# Redesigning a Nanobody Against a HicB-like Antitoxin

The target is a HicB-like antitoxin from Paracoccaceae, the half of a bacterial toxin-antitoxin pair that keeps the toxin in check.

Target sequence: MEYIYSVLIDKNSGSWTARCPAMEEFGARTGGETKEEALTHLHGILLMILLDLEEKELAIPTDKMVLNGAKITINTGTE

The binder is a nanobody, which meets its target mainly through three loops, CDR1 to CDR3. Numbering runs sequentially along each chain.

Starting binder sequence: QVQLQESGGGLVQAGGSLRLSCAASGRDSSFQLMGWFRQAPGKEREFVAAIFDDNNFTNYADSVKGRFTISRDNAKNTVYLQMNSLKPEDTAVYYCAAFNITRRSIFPGYWGQGTQVTVSS

The predicted pose of the binder on its target:
């Protein structure tokens, strides 16, 4: 299954924060020393959460639109 | 194949502490992302904590932030969950999970069999 979410990326005090508003209550907030590292970490966290939601057959949160945000694609490999 | 073995569960009074362990064994048992989930009786399984293999970042569910700490020992292929200030609502079966995130496709998610944590008031 393929999922696309809006994400927010910010630089704070020399590090980067990436978060996914639609999934933030599930812990979809992370960081890194670079923008790419923060997004890679967020990708892994989102994948982990989505796999758990799919296994439990729970509702998958719909995307929350963000201004000037990026998109992240997560493929769980299930269809 | 990979096996995940959880341990360290048990009965504890509210305010107490427990440390869970999850040892990965088998071929290719080094993982880039490992984490913990829990399922309380009559509730759905929920995310608790995750840690990357580089130890640069950890992530926690809001309900456990400040009380739980995830760590790993890469030499032992083991991830730990230190649980402090336990509450009755932390009572659940705790499951270890492991993933390889470098491929973006489903790399078989591995789950342990679970360890029971019971927190009495």
């Amino acid at each position: 299954m393929e999922y696309i979410y809006s994400v927010l990326i910010d630089k704070n005090s020399g590090s980067w924060t990436a978060r996914c508003p639609a999934m933030e209550e599930f812990g979809a907030r992370t960081g890194g020393e670079t923008k790419e590292e923060a997004l890679t970490h967020l990708h892994g966290i989102l994948l982990m959460i989505l796999l758990d939601l799919e296994e439990k057959e729970l509702a998958i949160p719909t995307d929350k639109m963000v201004l000037n945000g990026a998109k992240i694609t997560i493929n769980t490999g299930t269809e | 194949q990979v096996q995940l073995q959880e341990s360290g569960g048990g009965l504890v009074q509210a305010g107490g502490s427990l440390r869970l362990s999850c040892a990965a064994s088998g071929r290719d048992s080094s993982f880039q992302l490992m984490g913990w989930f829990r399922q309380a009786p009559g509730k759905e399984r929920e995310f608790v904590a995750a840690i990357f293999d580089d130890n640069n970042f950890t992530n926690y569910a809001d309900s456990v932030k400040g009380r739980f700490t995830i760590s790993r020992d890469n030499a032992k292929n083991t991830v730990y969950l230190q649980m402090n200030s336990l509450k009755p609502e932390d009572t659940a079966v705790y499951y270890c999970a492991a993933f390889n995130i470098t491929r973006r496709s489903i790399f078989p998610g591995y789950w342990g069999q679970g360890t029971q944590v019971t927190v009495s008031s």

Structures and binding outcomes here are all computed: plausible guesses from a prediction model, not measurements. For the starting design, the model settles on no reliable placement against the target, so its contacts cannot be described. The start serves as the first baseline, and each round is judged against the best design so far.

## F52Y + N59F

Thinking about F52Y + N59F for the binder: worth it? Both positions lie in CDR2. One substitution adds a hydroxyl to an aromatic ring; the other trades a small polar side chain for a large greasy one. The baseline offers no trustworthy contacts for either.

Probably not; binding is predicted to fall. The variant has no dependable pose either, so the contacts cannot say which change costs more. The baseline stays.

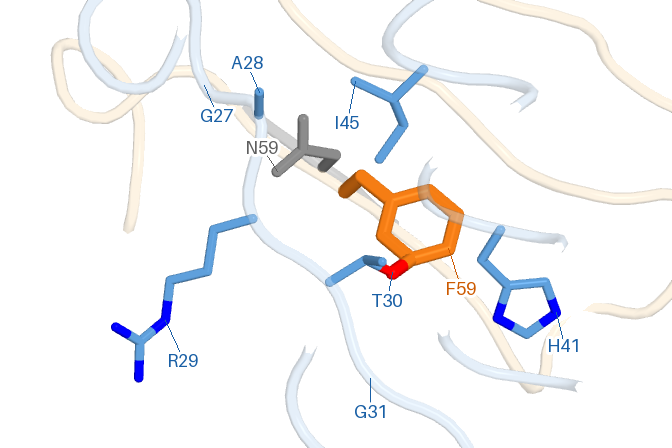
Close-up of N59F, with the old side chain in gray, the new one in orange and target residues including R29, T30 and I45 in blue. The close-ups each come from a single predicted structure, whose polar contacts are dashed; the text goes by what most predictions agree on, which may be fewer bonds.

## A50Y + D54R + F57K

Is the A50Y + D54R + F57K variant a stronger or weaker binder than the baseline? All three sit in CDR2. Tiny A50 becomes a bulky aromatic, D54 flips from negative to positive, and F57 gives up its ring for a charged chain.

Weaker, by prediction. With no reliable pose before or after, the loss cannot be traced to one substitution. The baseline is unchanged.

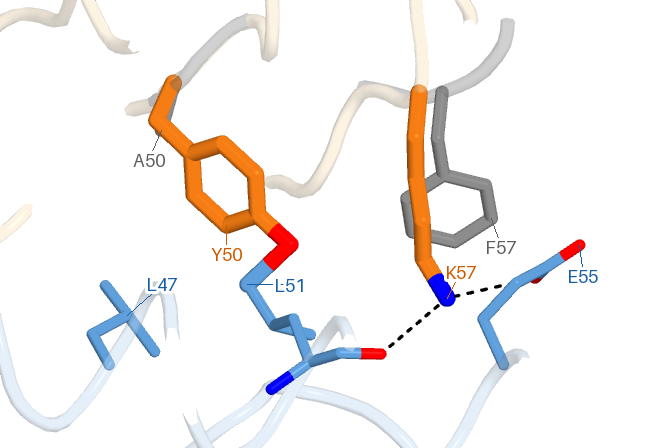
Close-up of F57K and A50Y near target residues L47, L51 and E55, with the old binder laid onto the new pose.

## L33E + A50V + F99L

How does L33E + A50V + F99L look for binding? This round spans all three CDRs: a greasy CDR1 residue becomes acidic, A50 in CDR2 grows slightly, and F99 in CDR3 loses its aromatic ring.

Poor; binding is predicted to deteriorate. Again no firm pose emerges, and the three effects cannot be separated. The baseline holds.

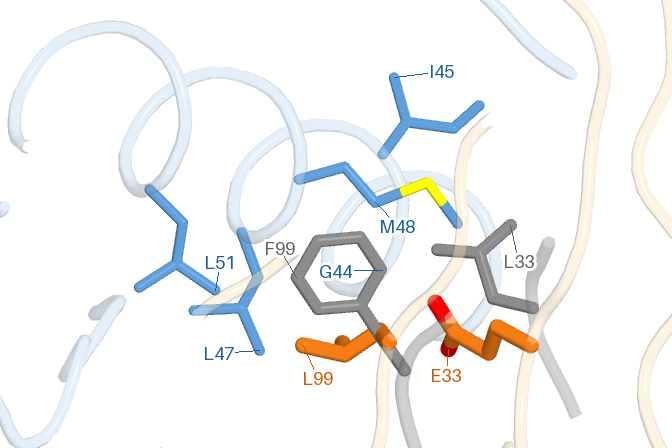
Close-up of F99L and L33E near target residues G44, I45, L47, M48 and L51.

## F57L + F99Y + R104I

Rate F57L + F99Y + R104I: helps, hurts, or neutral? F57 in CDR2 loses its ring but stays greasy. In CDR3, F99 gains a hydroxyl and R104 swaps its positive charge for a greasy branch.

Hurts, the model predicts. The placement remains unresolved, so no contact accounts for the drop. The variant is set aside.

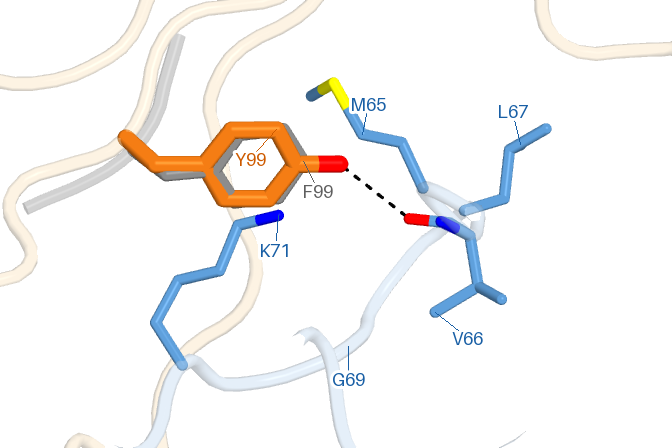
Close-up of F99Y near target residues M65, V66, L67, G69 and K71, with the old binder laid onto the new pose.

## L33V + A50I + F52L

Is L33V + A50I + F52L likely to make the binder stickier toward the target? These are swaps among greasy residues: L33 in CDR1 is trimmed, A50 in CDR2 is enlarged, and nearby F52 loses its ring.

No, it is predicted to be less sticky. Keeping the greasy character is not enough here, though without a dependable pose the reason stays open. The original baseline still stands.

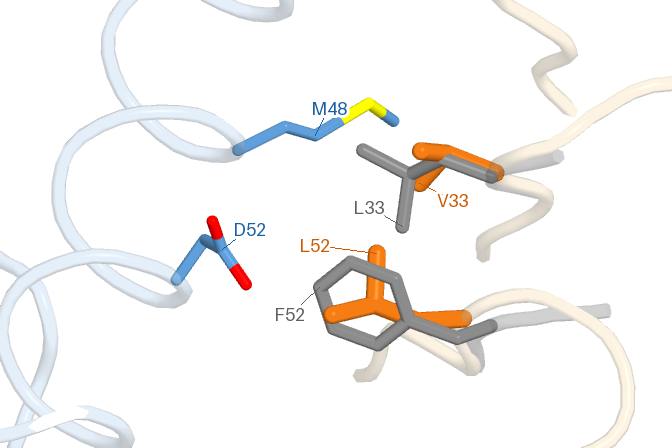
Close-up of F52L and L33V near target residues M48 and D52, with the old binder laid onto the new pose.

## F57Y + R104Y + I106R

Thinking about F57Y + R104Y + I106R: worth it? F57 in CDR2 keeps its ring and gains a hydroxyl. In CDR3, R104 becomes aromatic and I106 becomes positively charged. The baseline contacts are still unknown.

Probably, yes. A large gain in binding is predicted, and a confident pose appears. Y57 hydrogen-bonds to the backbone of target G31 and packs against G31 and H41. Y104 only grazes N75, and R106 finds no lasting partner. Tyrosine's mix of ring and polar group probably suits this spot, but the three changes share the credit. This variant becomes the baseline.

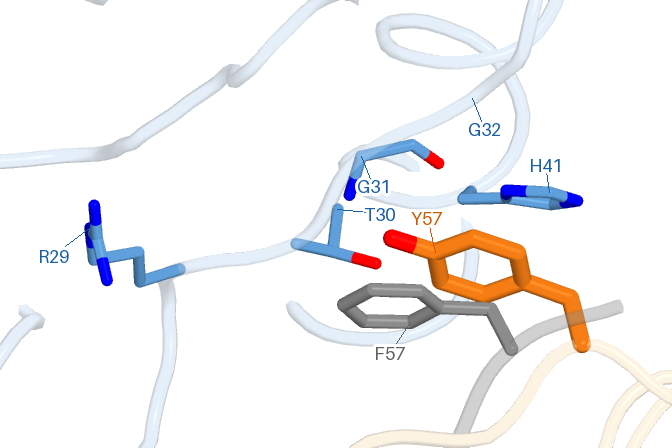
Close-up of F57Y near target residues R29, T30, G31, G32 and H41.

## L33Q + D54S + S105L

Is the L33Q + D54S + S105L variant stronger or weaker than the new baseline? In CDR1, L33 packs against target G44 and M48. In CDR2, D54 hydrogen-bonds to H41, though it also sits near the like-charged E37. S105 in CDR3 has no stable contact.

Much weaker, by prediction, and the confident pose vanishes. Removing the acid at 54 may loosen the hold on H41, but the other two changes could matter as much. The baseline stays.

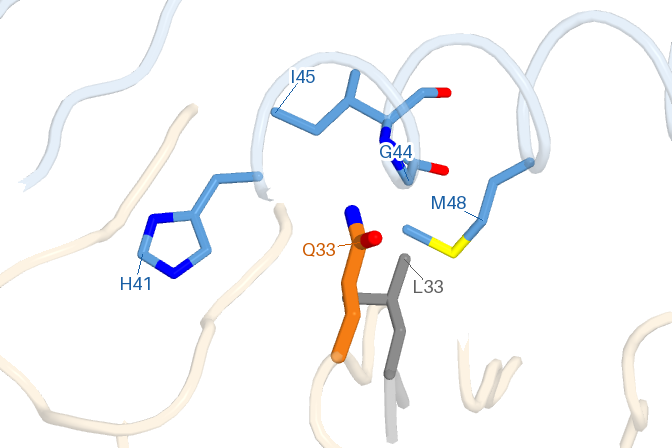
Close-up of L33Q near target residues H41, G44, I45 and M48.

## N55D + Y57W + N59S

How does N55D + Y57W + N59S look for binding? All are in CDR2. N55 touches nothing consistently, Y57 holds G31 and H41, and N59 hydrogen-bonds to T30 and the backbone of R29 while packing on T30 and I45.

Promising: binding is predicted to improve. The pose shifts. W57 now covers S15, G31, G32, E33 and H41, while S59 hydrogen-bonds to the backbone of G27 and R29 and still packs on I45. D55 lands near the like-charged E33 and E37, an apparent drawback. Tryptophan's larger surface likely helps outweigh it. All three are carried forward.

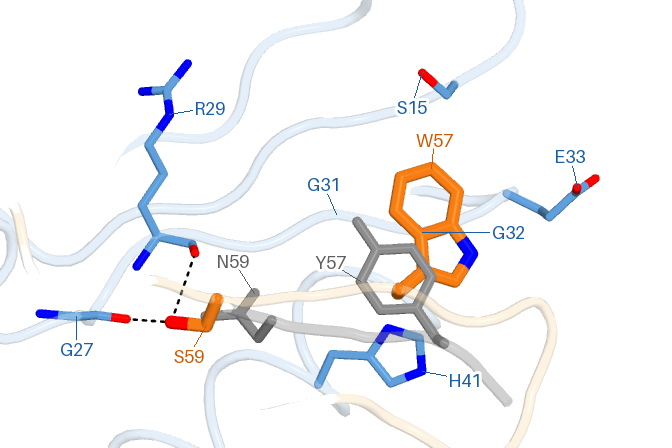
Close-up of Y57W and N59S near target residues S15, G27, R29, G31, G32, E33 and H41.

## T58H + S59G

Rate T58H + S59G: helps, hurts, or neutral? In CDR2, T58 uses its backbone to hydrogen-bond to T30, and S59 makes the contacts with G27, R29 and I45 just gained.

Hurts, and badly, in the model's estimate. H58 keeps the backbone bond, but G59 manages only faint contact. Glycine has no side chain with which to replace serine's hydrogen bonds, a likely part of the loss. L33 also comes away from I45, and W57 from S15. The baseline is kept.

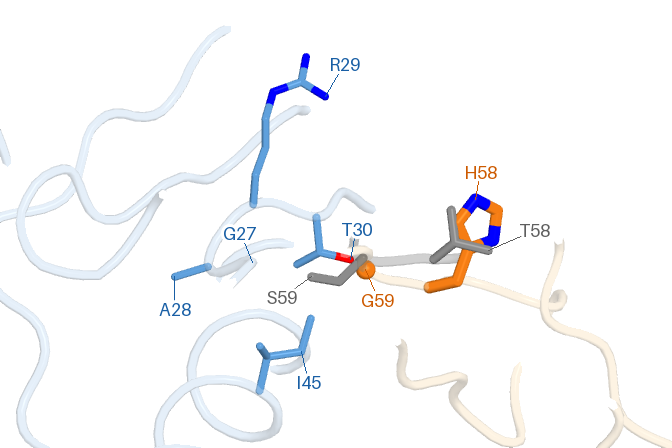
Close-up of S59G and T58H near target residues G27, A28, R29, T30 and I45.

## D54A + W57H + S59W

Is D54A + W57H + S59W likely to make the binder stickier? The substitutions hit three working CDR2 residues: D54 bonded to H41, W57 spread from S15 to H41, and S59 bonded to the backbone of G27 and R29.

No, likely far less sticky, by prediction. No reliable pose survives. Histidine is smaller and more polar than tryptophan, so it probably cannot cover the same surface, but the other changes are confounded with it. The baseline remains.

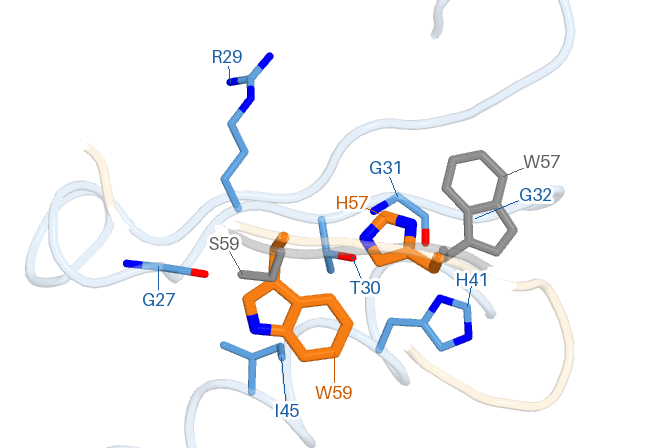
Close-up of W57H and S59W near target residues including R29, G31, H41 and I45, with the variant laid onto the earlier design's pose.

## I101D + F107D

Thinking about I101D + F107D: worth it? Both put an acid in place of a greasy CDR3 residue. I101 packs on G44; F107 only skims L51 and E55.

Probably, yes. A gain in binding is predicted, yet the contacts do not explain it: D101 just brushes L47, D107 has no stable partner, and the backbone hydrogen bond from binder R45 to target K56 disappears. Both acids join the baseline.

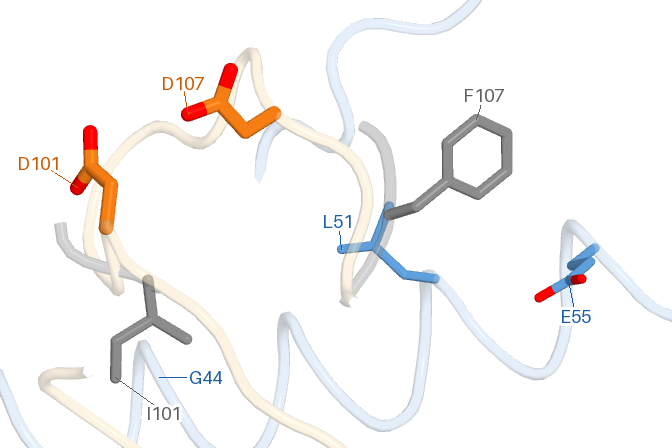
Close-up of I101D and F107D near target residues G44, L51 and E55.

## F52L + D54L + W57F

Is the F52L + D54L + W57F variant stronger or weaker than the baseline? In CDR2, F52 packs on H41 and I45, D54 hydrogen-bonds to H41, and W57 covers the stretch from S15 to H41.

Much weaker, by prediction, with the confident pose lost. Leucine's side chain cannot hydrogen-bond as D54 does, which may weaken the grip on H41; two aromatic contacts change at the same time. The baseline stands.

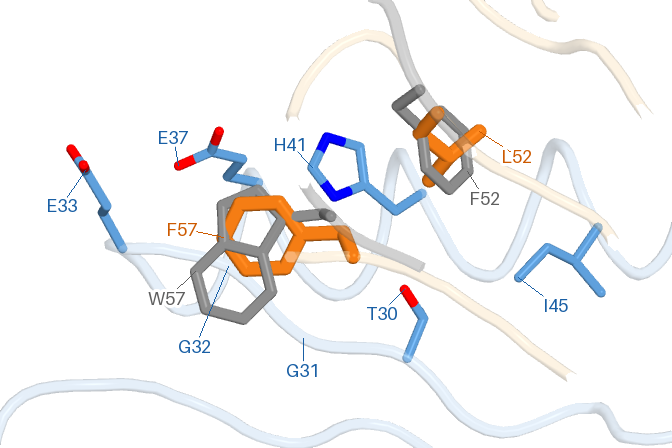
Close-up of W57F and F52L near target residues including G31, E33, E37, H41 and I45.

## Q32H + L33N + P108K

How does Q32H + L33N + P108K look for binding? In CDR1, Q32 touches nothing steadily, while L33 packs on G44, I45 and M48. P108 in CDR3 is also without a stable contact.

Promising: a large improvement is predicted. Oddly, none of the three new residues holds the target. Instead the pose shifts: framework F37 moves from D52 to I45, and Q39 hydrogen-bonds to K56, while R45 loses its salt bridge with E55. The rearrangement may matter more than direct contact, but the cause is unclear. All three enter the baseline.

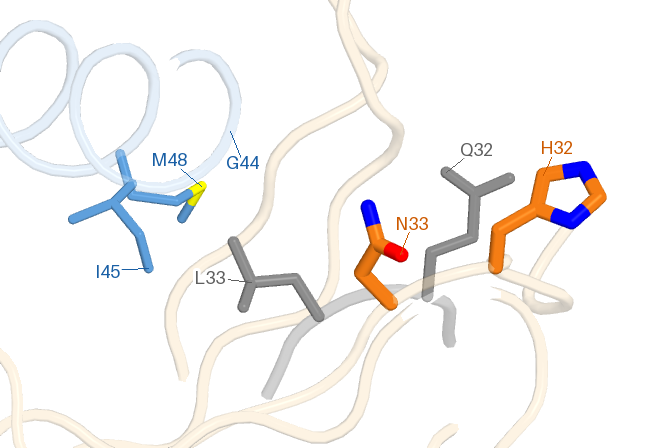
Close-up of L33N and Q32H near target residues G44, I45 and M48.

## D53L + S59L + R106H

Rate D53L + S59L + R106H: helps, hurts, or neutral? In CDR2, D53 hydrogen-bonds to H41 and S59 to T30. In CDR3, R106 packs on G77.

Hurts, with a large predicted loss. L53 and H106 hold nothing, and L59 packs on I45 without the bond to T30. Leucine's greasy side chain cannot replace either hydrogen bond, a plausible contributor. The pose also shifts, breaking the bond between Q39 and K56. The baseline stays.

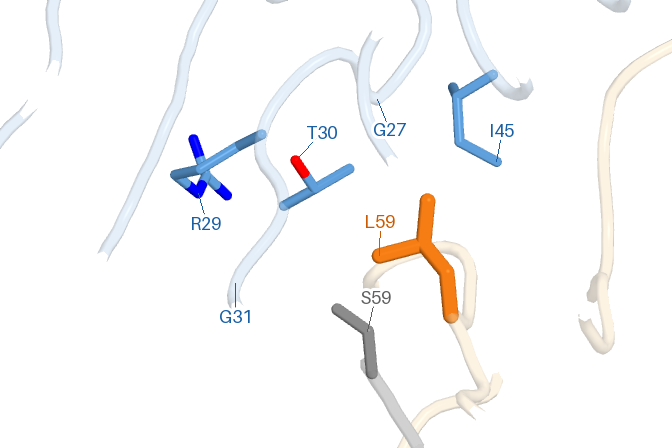
Close-up of S59L near target residues G27, R29, T30, G31 and I45.

## F99Y + S105P + Y110V

Is F99Y + S105P + Y110V likely to make the binder stickier? In CDR3, F99 packs on G44 and M48, while S105 and Y110 lightly touch N75 and M48.

No, likely much less sticky, by prediction. Y99 and V110 keep their contacts, but P105 loses N75, A97 leaves M48, and S59 trades T30 for the backbone of G31. The added hydroxyl at 99 may suit greasy M48 less well, though this is only one of three changes. The baseline is retained.

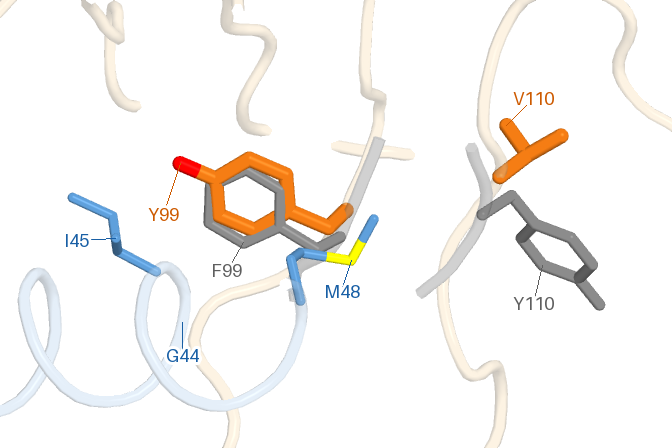
Close-up of F99Y and Y110V near target residues G44, I45 and M48.

## F52W + D53E + F99Y

Thinking about F52W + D53E + F99Y: worth it? F52 packs on H41 and I45, D53 hydrogen-bonds to H41, and F99 packs on G44 and M48.

Probably not; binding is predicted to fall sharply. W52 and Y99 keep their partners, but E53 loses H41, and F37 loses I45. Glutamate has aspartate's charge on a longer chain, so size may matter at 53. The baseline holds.

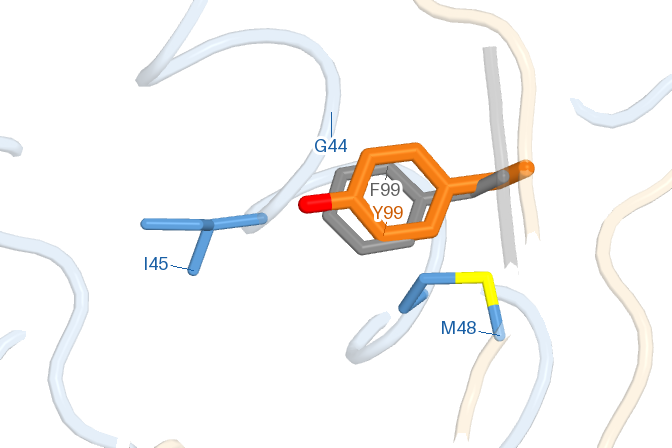
Close-up of F99Y near target residues G44, I45 and M48.

## S59K + F99L + Y110I

Is the S59K + F99L + Y110I variant stronger or weaker than the baseline? S59 hydrogen-bonds to T30, F99 packs on G44 and M48, and Y110 lightly touches M48.

Much weaker, by prediction, and the binder adopts a different pose. K59 merely skims L51, L99 packs on L47, and I110 has no stable contact. A long charged chain probably fits poorly where small serine sat, but the substitutions cannot be judged apart. The baseline is unchanged.

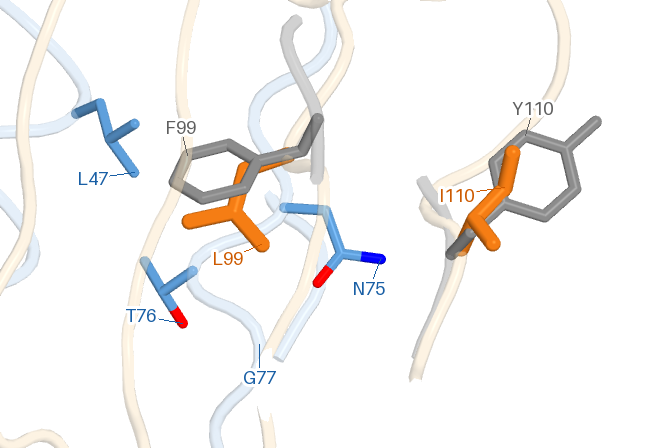
Close-up of F99L and Y110I near target residues L47, N75, T76 and G77, with the old binder laid onto the new pose.

## The Final Design

The best design is the baseline set by Q32H + L33N + P108K, which also carries the substitutions kept earlier. It is predicted to bind far better than the start, with a confident pose.

Final binder sequence: QVQLQESGGGLVQAGGSLRLSCAASGRDSSFHNMGWFRQAPGKEREFVAAIFDDDNWTSYADSVKGRFTISRDNAKNTVYLQMNSLKPEDTAVYYCAAFNDTRYSRDKGYWGQGTQVTVSS

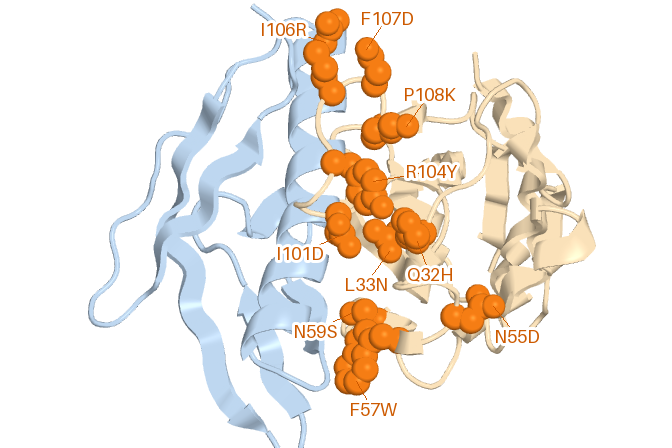
The whole final complex, with the target in pale blue, the binder in pale orange and the side chains that differ from the start as orange spheres.

## What This Target Wants From a Binder

The predictions favor a CDR2 that grips the target's G31 to H41 region. Position 57 appears to want a large aromatic: tyrosine and then tryptophan arrive in improved designs, while lysine, leucine, histidine and a return to phenylalanine all appear in weaker ones. Position 59 favors small, polar serine, which reaches T30; glycine, lysine and bulky greasy residues all accompany losses. Aspartate at 53 bonds to H41, and neither leucine nor glutamate keeps that bond.

Phenylalanine at 52 and 99 packs against H41 and I45, and against G44 and M48. Every replacement tried at either position comes with a predicted loss, though always alongside other changes. The framework helps too: F37 and W111 pack on M48, Q39 bonds to K56, and R45 forms a salt bridge with D52.

The predictions advise against shrinking the aromatic at 57 or putting bulk at 59. Other lessons are less tidy. Acids near E33 and E37 look unfavorable, yet D55 arrives in an improved design. N33 gives up greasy contacts in another, while glutamate, valine and glutamine at 33 appear only in weaker ones. Since every round changes several residues together, these remain preferences to test, not rules.